The target is a SLAP domain-containing protein from Cytobacillus.

Target sequence: MHSLVFQEKWASTLSEKDRKEIEGIYSQSVPHLQKGMIGFTSIWQAKNHREDLLISVLIQNTTKEAFVLEHTVVSYLAEDGTQLAQHIFTTNQIHVEPNTSMPWTFIFPGAGDVLERGAGRLVLVD

Starting nanobody, numbered sequentially along the chain: QLQLQESGPGLVKPSETLSLTCTVSGGSVTDITFQWGWIRQPPGKGLEWIGHISYRGSTKYNPSLENRVTISVDTSKNQFSLKLSSVTAADTAVYYCARFRGIPFVDDAFYVRGQGTLVTVSS

In silico complex, binder last:
């Protein structure tokens, strides 16, 4: 059974409207999840005042092991596959259990101008 | 197609109050998802976040400016504003209004900003 889990900070910060939006994105995504992999389903994109790119996704874990961010390379790709940004992530704030989806925001330093290129997608890099 | 447009005086005398307005079109300042606020870029320096306000009046300001900053919303005009008191030459900058989104762990996430307006503090 796959489930949607919010970290405490996400649960306490989200408005009711945003929570329902994320729940809807989750529900629409579940029938299409590929088994045995880590997937990312887009929620929001933004930038901050330092011109960092912020990509909010559902991290969707259909593997049998917990997913963590430890020296993990993630790319942000345009629709045509062009790499728009890439960064290496390490944090103790992410632990996504097997068969669990969890929202998270990936921050790509200095890549804020990419936001004007339209929507992209996150991928793990081998 | 949300659009944000800054307006206000381009020249402010030292010790006076800088006052800017942002007019929102293609969206509403009453949308509880978002916060409305300001960033600035002094000449030759990086962007600096000033602060934002929610529709319900909850504010968050950059601690370095908080004693001089007031951000407010006028729902009848679909506008929000910045007042920065007791200005000096250090407050000369391009000022941008922006729509911020509440992303957990991030205070200054925005998707759309205005084109910016230069405000010069000078005698």

All structures and outcomes here are computed, with effects judged from interface scores and not from experiments.

## Mutant 1: position 105

Phe105→Asp, in the binder's CDR3, is about level with the starting design by the score. The phenyl ring rests against the target's Lys9 and Trp104. Aspartate gives up Trp104 but forms a salt bridge with Lys9. Elsewhere, binder Ile32 gains contact with target Lys17, while binder Val106 leaves target Leu54. Gains and losses appear to cancel, and the start remains the running best.

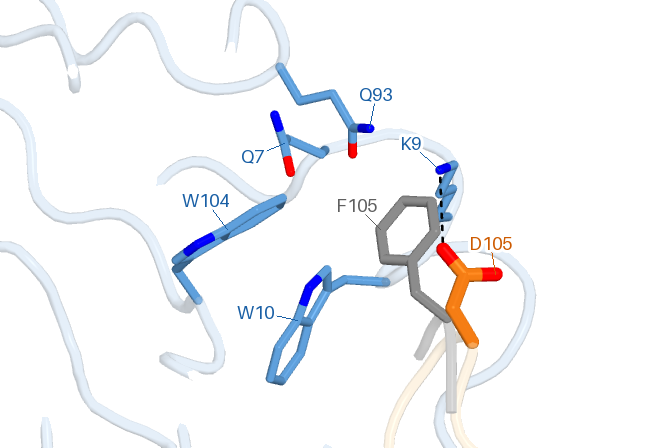
Phe105→Asp near target Lys9, Gln93 and Trp104, with the old side chain gray, the new one orange and target residues blue. Throughout, dashed lines are the polar contacts of just the one model drawn; the discussion ignores those that don't recur across predictions.

## Mutant 2: position 104

Pro104→Tyr is far inferior by the score. This CDR3 proline nestles against Lys9, Trp10 and Thr13 on a target helix, whereas the tyrosine mutant cannot be placed reliably on the target. The site may need proline's compact shape, its restraint on the loop backbone, or both.

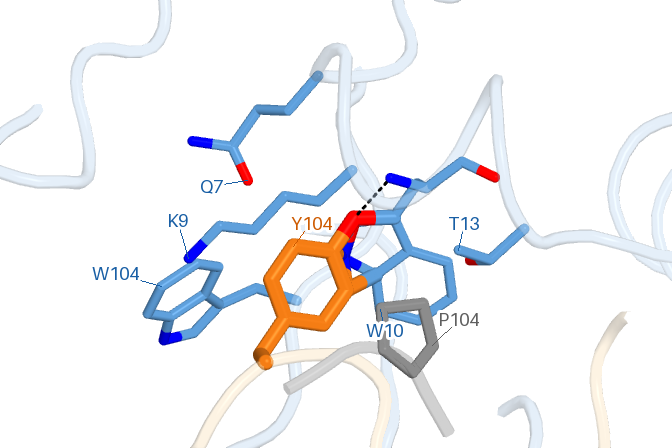
Pro104→Tyr beside target Lys9, Trp10 and Thr13.

## Mutant 3: position 33

Thr33→Ser, in CDR1, is far superior by the score and gives a new running best. Threonine only grazes the target's Ser15, Lys17 and Asp18, while serine hydrogen-bonds to Ser15 and Asp18. The binder's neighbouring Ile32 also settles against Ser15 and Lys17. Both threonine and serine carry a hydroxyl, so removing the branching methyl group probably lets the loop sit closer.

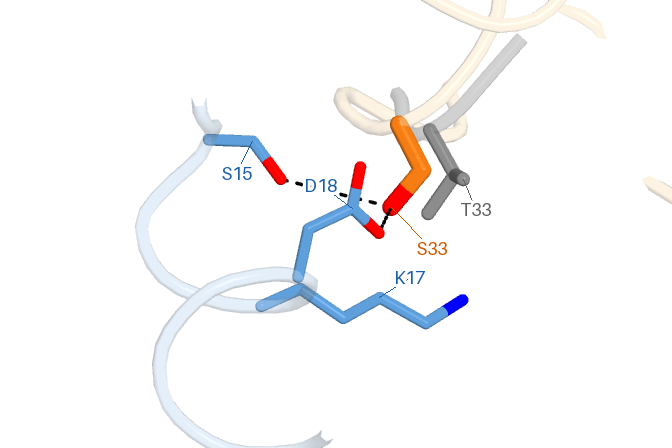
Thr33→Ser with target Ser15, Lys17 and Asp18.

## Mutant 4: positions 31, 102 and 108

Together, Asp31→Lys, Gly102→Leu and Asp108→Val are far inferior to the running best by the score. Beforehand, Asp31 forms a salt bridge with target Lys17, Gly102 skims target Thr13 and Trp44, and Asp108 touches target Asn48 and hydrogen-bonds to target His49. The mutant yields no dependable model of the complex. Charge reversal, added bulk and lost hydrogen bonds could each contribute.

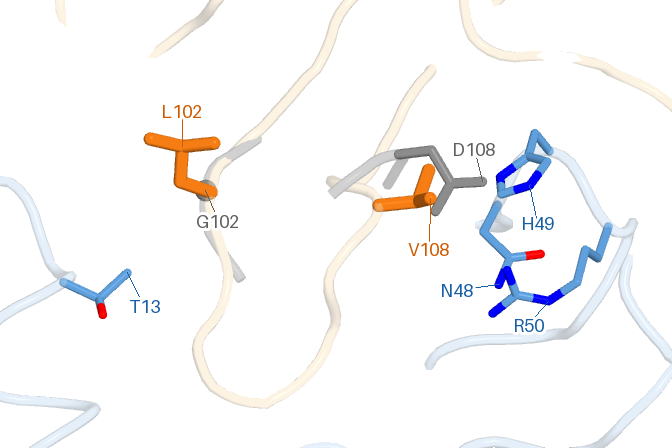
Asp108→Val and Gly102→Leu near target Thr13, Asn48 and His49.

## Mutant 5: positions 31, 32 and 33

The CDR1 set Asp31→Ser, Ile32→Val and Ser33→Lys is far inferior by the score. Ser31 loses the salt bridge to target Lys17, and Val32 still touches Lys17 but no longer reaches target Ser15. Lys33 lies against Lys17 without serine's hydrogen bonds to target Ser15 and Asp18. Some CDR3 contacts shift too. Removing an acid and adding a base beside a target lysine is plausibly costly, though no substitution can be singled out.

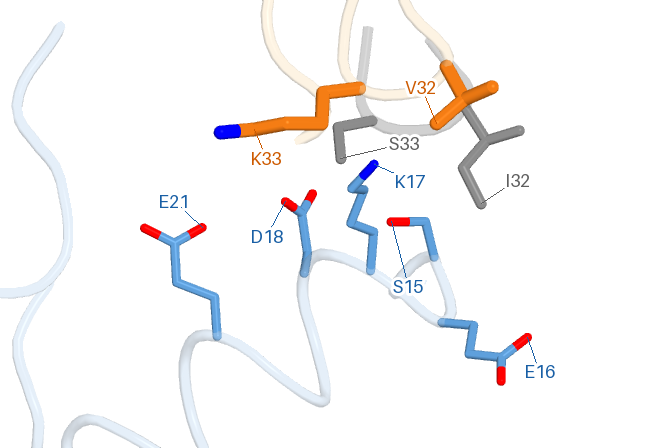
Ser33→Lys and Ile32→Val beside target Ser15, Lys17 and Asp18.

## Mutant 6: position 34

Phe34→Tyr leaves the score essentially unchanged and is not kept. Neither ring at this CDR1 position makes lasting contact with the target, so the added hydroxyl presumably has nothing there to engage.

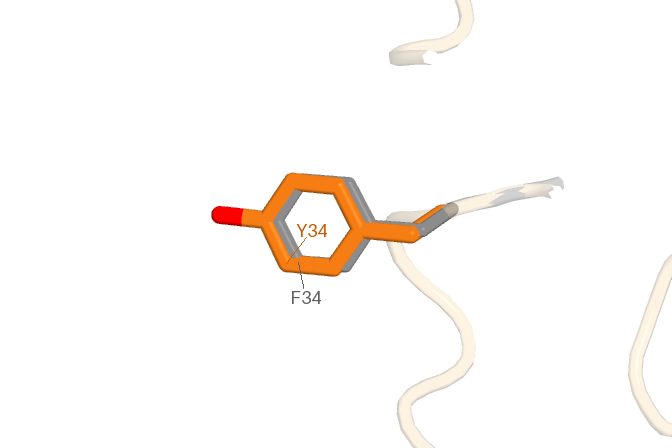
Phe34→Tyr, with no target residue close enough to be drawn.

## Mutant 7: position 33

With Ser33→Arg, the design is about equal to the running best by the score, and serine stays. Arginine replaces the hydrogen bonds to target Ser15 and Asp18 with packing against target Lys17 and Asp18. That packing may offset both the lost bonds and the positive charge brought near Lys17. Position 33 therefore does not seem to require a small residue or a hydroxyl.

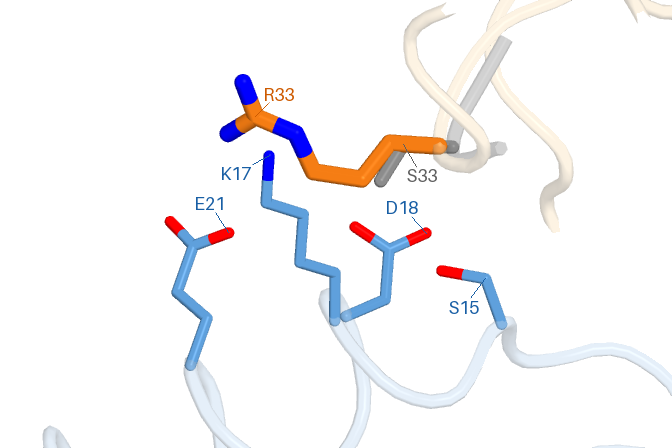
Ser33→Arg among target Ser15, Lys17, Asp18 and Glu21.

## Mutant 8: position 105

Phe105→His makes little difference to the score and is not carried forward. In the running best, phenylalanine contacts the target's Lys9, Gln93 and Trp104, while histidine retains only Lys9. This suggests that the contacts with Gln93 and Trp104 add little.

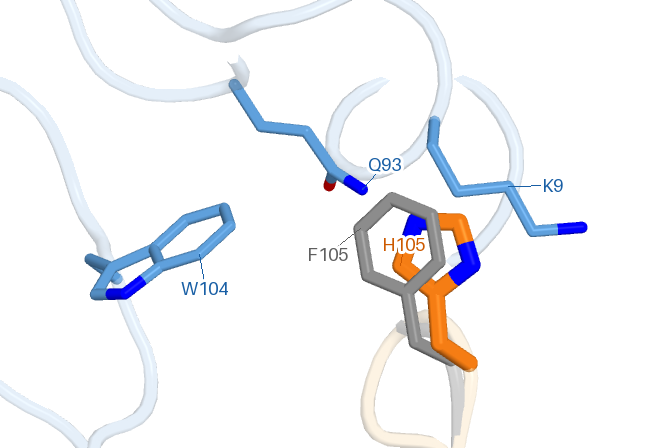
Phe105→His with target Lys9, Gln93 and Trp104.

## Mutant 9: positions 101, 108 and 109

By the score, the CDR3 combination Arg101→Lys, Asp108→Gly and Ala109→Leu is far inferior. Arg101 pairs with target Asp18 and leans on target Trp44, Asp108 hydrogen-bonds to target His49, and Ala109 brushes target Ala46, Lys47 and Leu54. The mutant's placement is too uncertain to give new contacts. Lysine keeps the charge but lacks arginine's flat guanidinium group, glycine can loosen a loop, and leucine may crowd its neighbours. Any of these could matter.

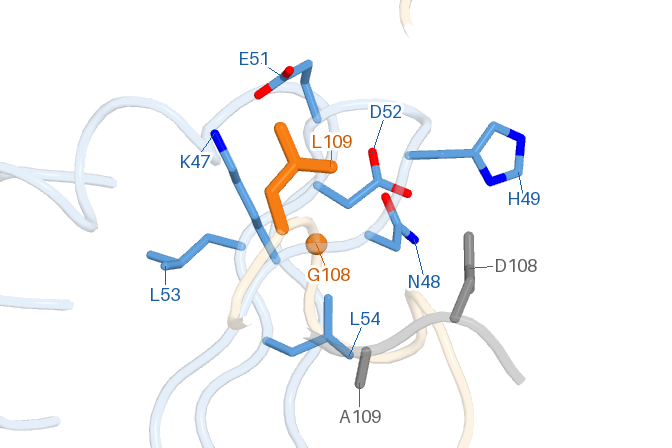
Ala109→Leu and Asp108→Gly, overlaid on the earlier design's pose, near target Lys47, Asn48, His49 and Leu54.

## Mutant 10: positions 101, 106 and 108

Arg101→His, Val106→Trp and Asp108→Glu give a mutant that is far inferior by the score. On the target, the original arginine engages Asp18 and Trp44, the valine Leu54, and the aspartate Asn48 and His49. No trustworthy complex emerges after the change. Histidine, shorter and mostly neutral, probably cannot sustain the salt bridge, and tryptophan may overfill valine's space, but the cause is unresolved.

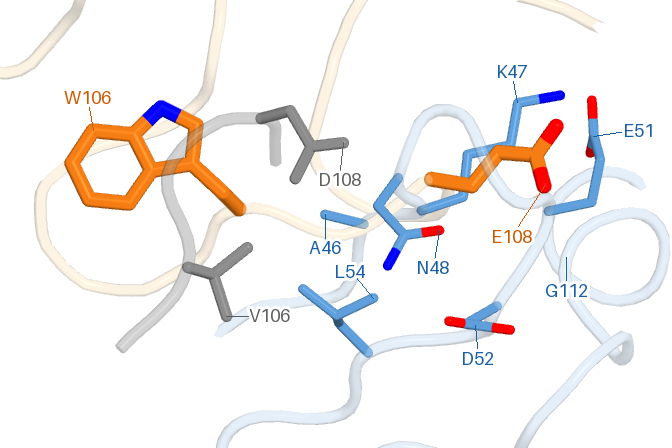
Asp108→Glu and Val106→Trp, overlaid on the earlier design's pose, near target Lys47, Asn48 and Leu54.

## Mutant 11: positions 32, 102 and 110

The mutant carrying Ile32→Leu, Gly102→Pro and Phe110→Pro is inferior by the score. Phe110 lies against target Lys47 and Asn48 and makes a backbone hydrogen bond with Lys47. Proline, which has no amide hydrogen, loses that bond and contacts target Ala46 and Leu54 instead. Leu32 leaves target Lys17 and only grazes Ser15, while position 102 stays marginal. Binder Asp108 also loses its bond to the target's His49 backbone. Poorer pairing with the target strand may be part of the cost.

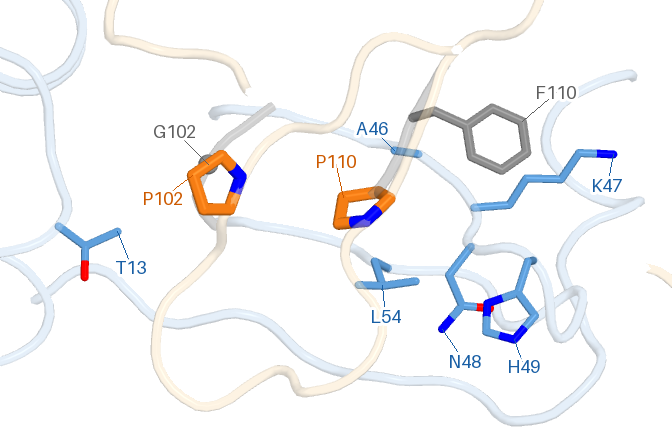
Phe110→Pro and Gly102→Pro with target Thr13, Ala46, Lys47, Asn48 and Leu54.

## Mutant 12: position 103

Ile103→Val, in CDR3, is inferior by the score. Isoleucine spans the target's strand residues Trp44 and Thr105, but valine, one carbon shorter, reaches only Thr105. The likely cost is less buried hydrophobic surface.

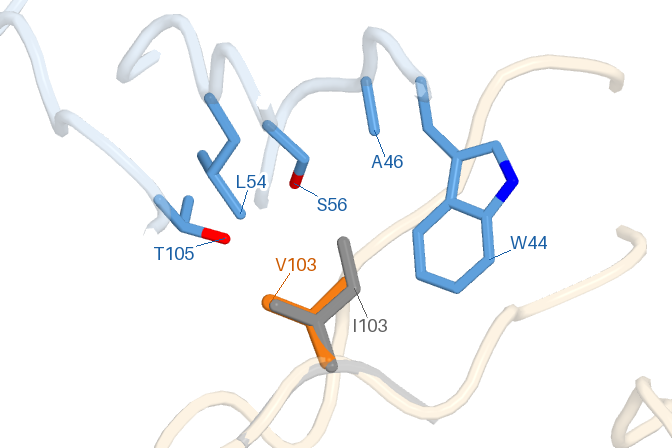
Ile103→Val beside target Trp44 and Thr105.

## Mutant 13: position 105

Phe105→Asp, now made alongside Ser33, is superior by the score and joins the running best. Ring contacts with target Lys9, Gln93 and Trp104 give way to a salt bridge with Lys9. Binder Tyr111 gains a hydrogen bond to target Gln45, although binder Ile103 slips off target Trp44. The same substitution is neutral in mutant 1, so the value of this charge pair appears to depend on how the rest of the binder sits.

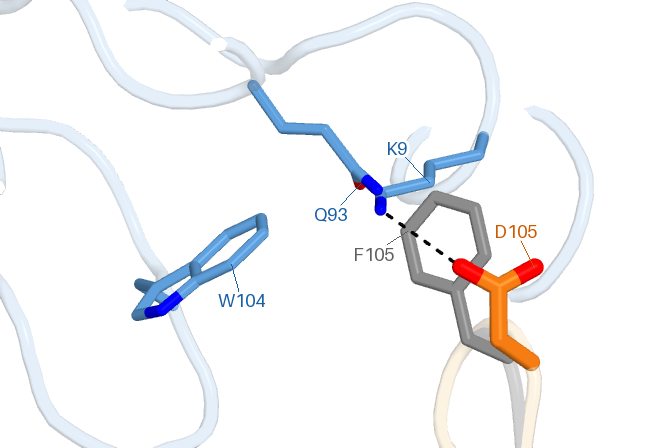
Phe105→Asp with target Lys9, Gln93 and Trp104.

## Mutant 14: positions 103, 108 and 111

Combining Ile103→Leu, Asp108→His and Tyr111→Asp is superior by the score, and all three are carried forward. Position 103 moves from target Thr105 to the aromatic Trp10 and Trp44, and binder Val106 gains target Ile107. His108 gives up aspartate's hydrogen bonds to target His49, keeping only faint contact. Asp111 touches target Ala46 in place of Gln45 and Leu115. Better hydrophobic packing may outweigh the lost hydrogen bonds, but the credit belongs to the set.

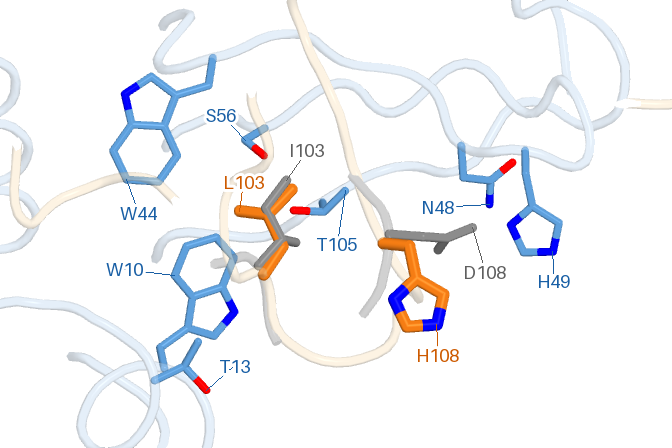
Ile103→Leu and Asp108→His near target Trp10, Trp44, His49 and Thr105.

## Mutant 15: position 103

By the score, Leu103→Val is inferior to the running best. Valine loses leucine's contacts with target Trp10 and Trp44 and meets only target Thr105. As in mutant 12, it seems too short to fill this hydrophobic site.

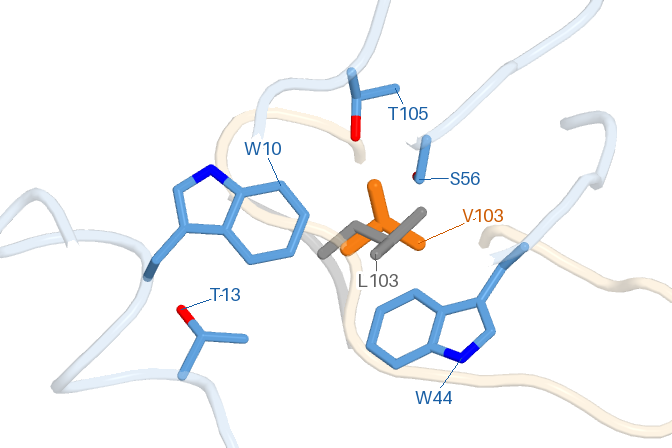
Leu103→Val with target Trp10, Trp44 and Thr105.

## Mutant 16: positions 33, 101 and 102

Ser33→Tyr, Arg101→Val and Gly102→Tyr are jointly far inferior by the score. Target Asp18 loses both its hydrogen bond from Ser33 and its salt bridge from Arg101. Val101 also leaves target Trp44, Tyr33 rests on target Ser15 and Lys17, and Tyr102 finds no stable partner. The binder's Asp31 and Ile32 lose their contacts as well, suggesting that the combination unseats CDR1.

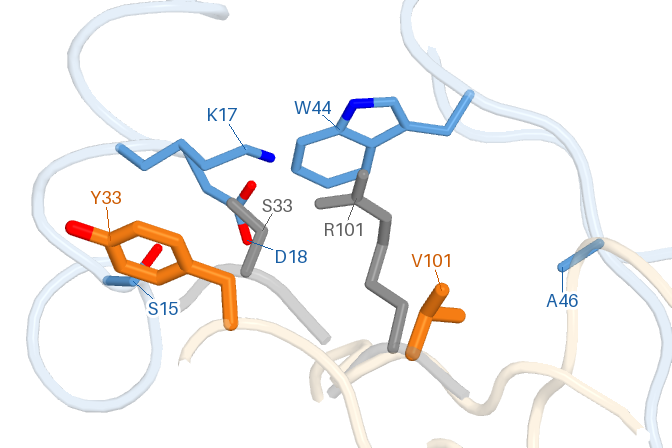
Ser33→Tyr and Arg101→Val near target Ser15, Lys17, Asp18 and Trp44.

## Mutant 17: position 31

Asp31→Arg is inferior by the score. The salt bridge with target Lys17 becomes a meeting of like charges, and binder Ile32 also loses contact with that lysine. Binder Ser33 regains a hydrogen bond to target Ser15, apparently without making up the loss. This single substitution points to a preference for negative charge at position 31.

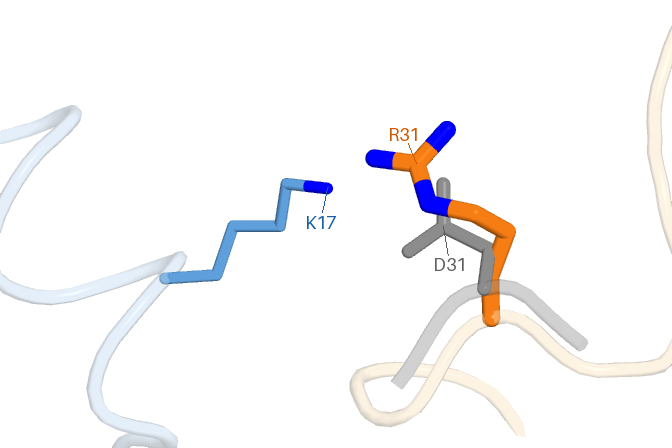
Asp31→Arg beside target Lys17.

## What the predictions favor

The overall best is mutant 14, far superior to the start by the score and with a confidently predicted interface. It carries Thr33→Ser, Ile103→Leu, Phe105→Asp, Asp108→His and Tyr111→Asp.

Final sequence: QLQLQESGPGLVKPSETLSLTCTVSGGSVTDISFQWGWIRQPPGKGLEWIGHISYRGSTKYNPSLENRVTISVDTSKNQFSLKLSSVTAADTAVYYCARFRGLPDVDHAFDVRGQGTLVTVSS

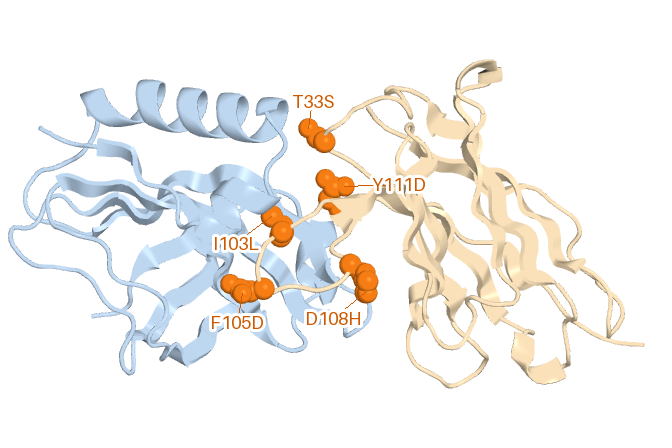
The whole final complex, with the target pale blue, the binder pale orange and side chains that differ from the start as orange spheres.

Along the target's helices, the predictions favor complementary charges: binder Asp31 opposite Lys17, Arg101 opposite Asp18 and, when Ser33 is present, Asp105 opposite Lys9. Support for Arg101 comes only from its contacts and from combined substitutions. At binder position 33, serine is much preferred to threonine, and arginine does about as well as serine.

In CDR3, they favor proline at 104 and a hydrophobic side chain longer than valine at 103, where leucine reaches target Trp10 and Trp44. The best model also keeps Val106 against target Leu54 and Ile107, and Phe110 bonded through its backbone to target Lys47. Binder position 34 accepts either phenylalanine or tyrosine, and the hydrogen bonds of Asp108 are dispensable in at least one combination.

The predictions argue against arginine at 31, valine at 103 and tyrosine at 104. Less certainly, because these occur only in combinations, they also disfavor replacing Arg101, enlarging Gly102 or placing proline at 110.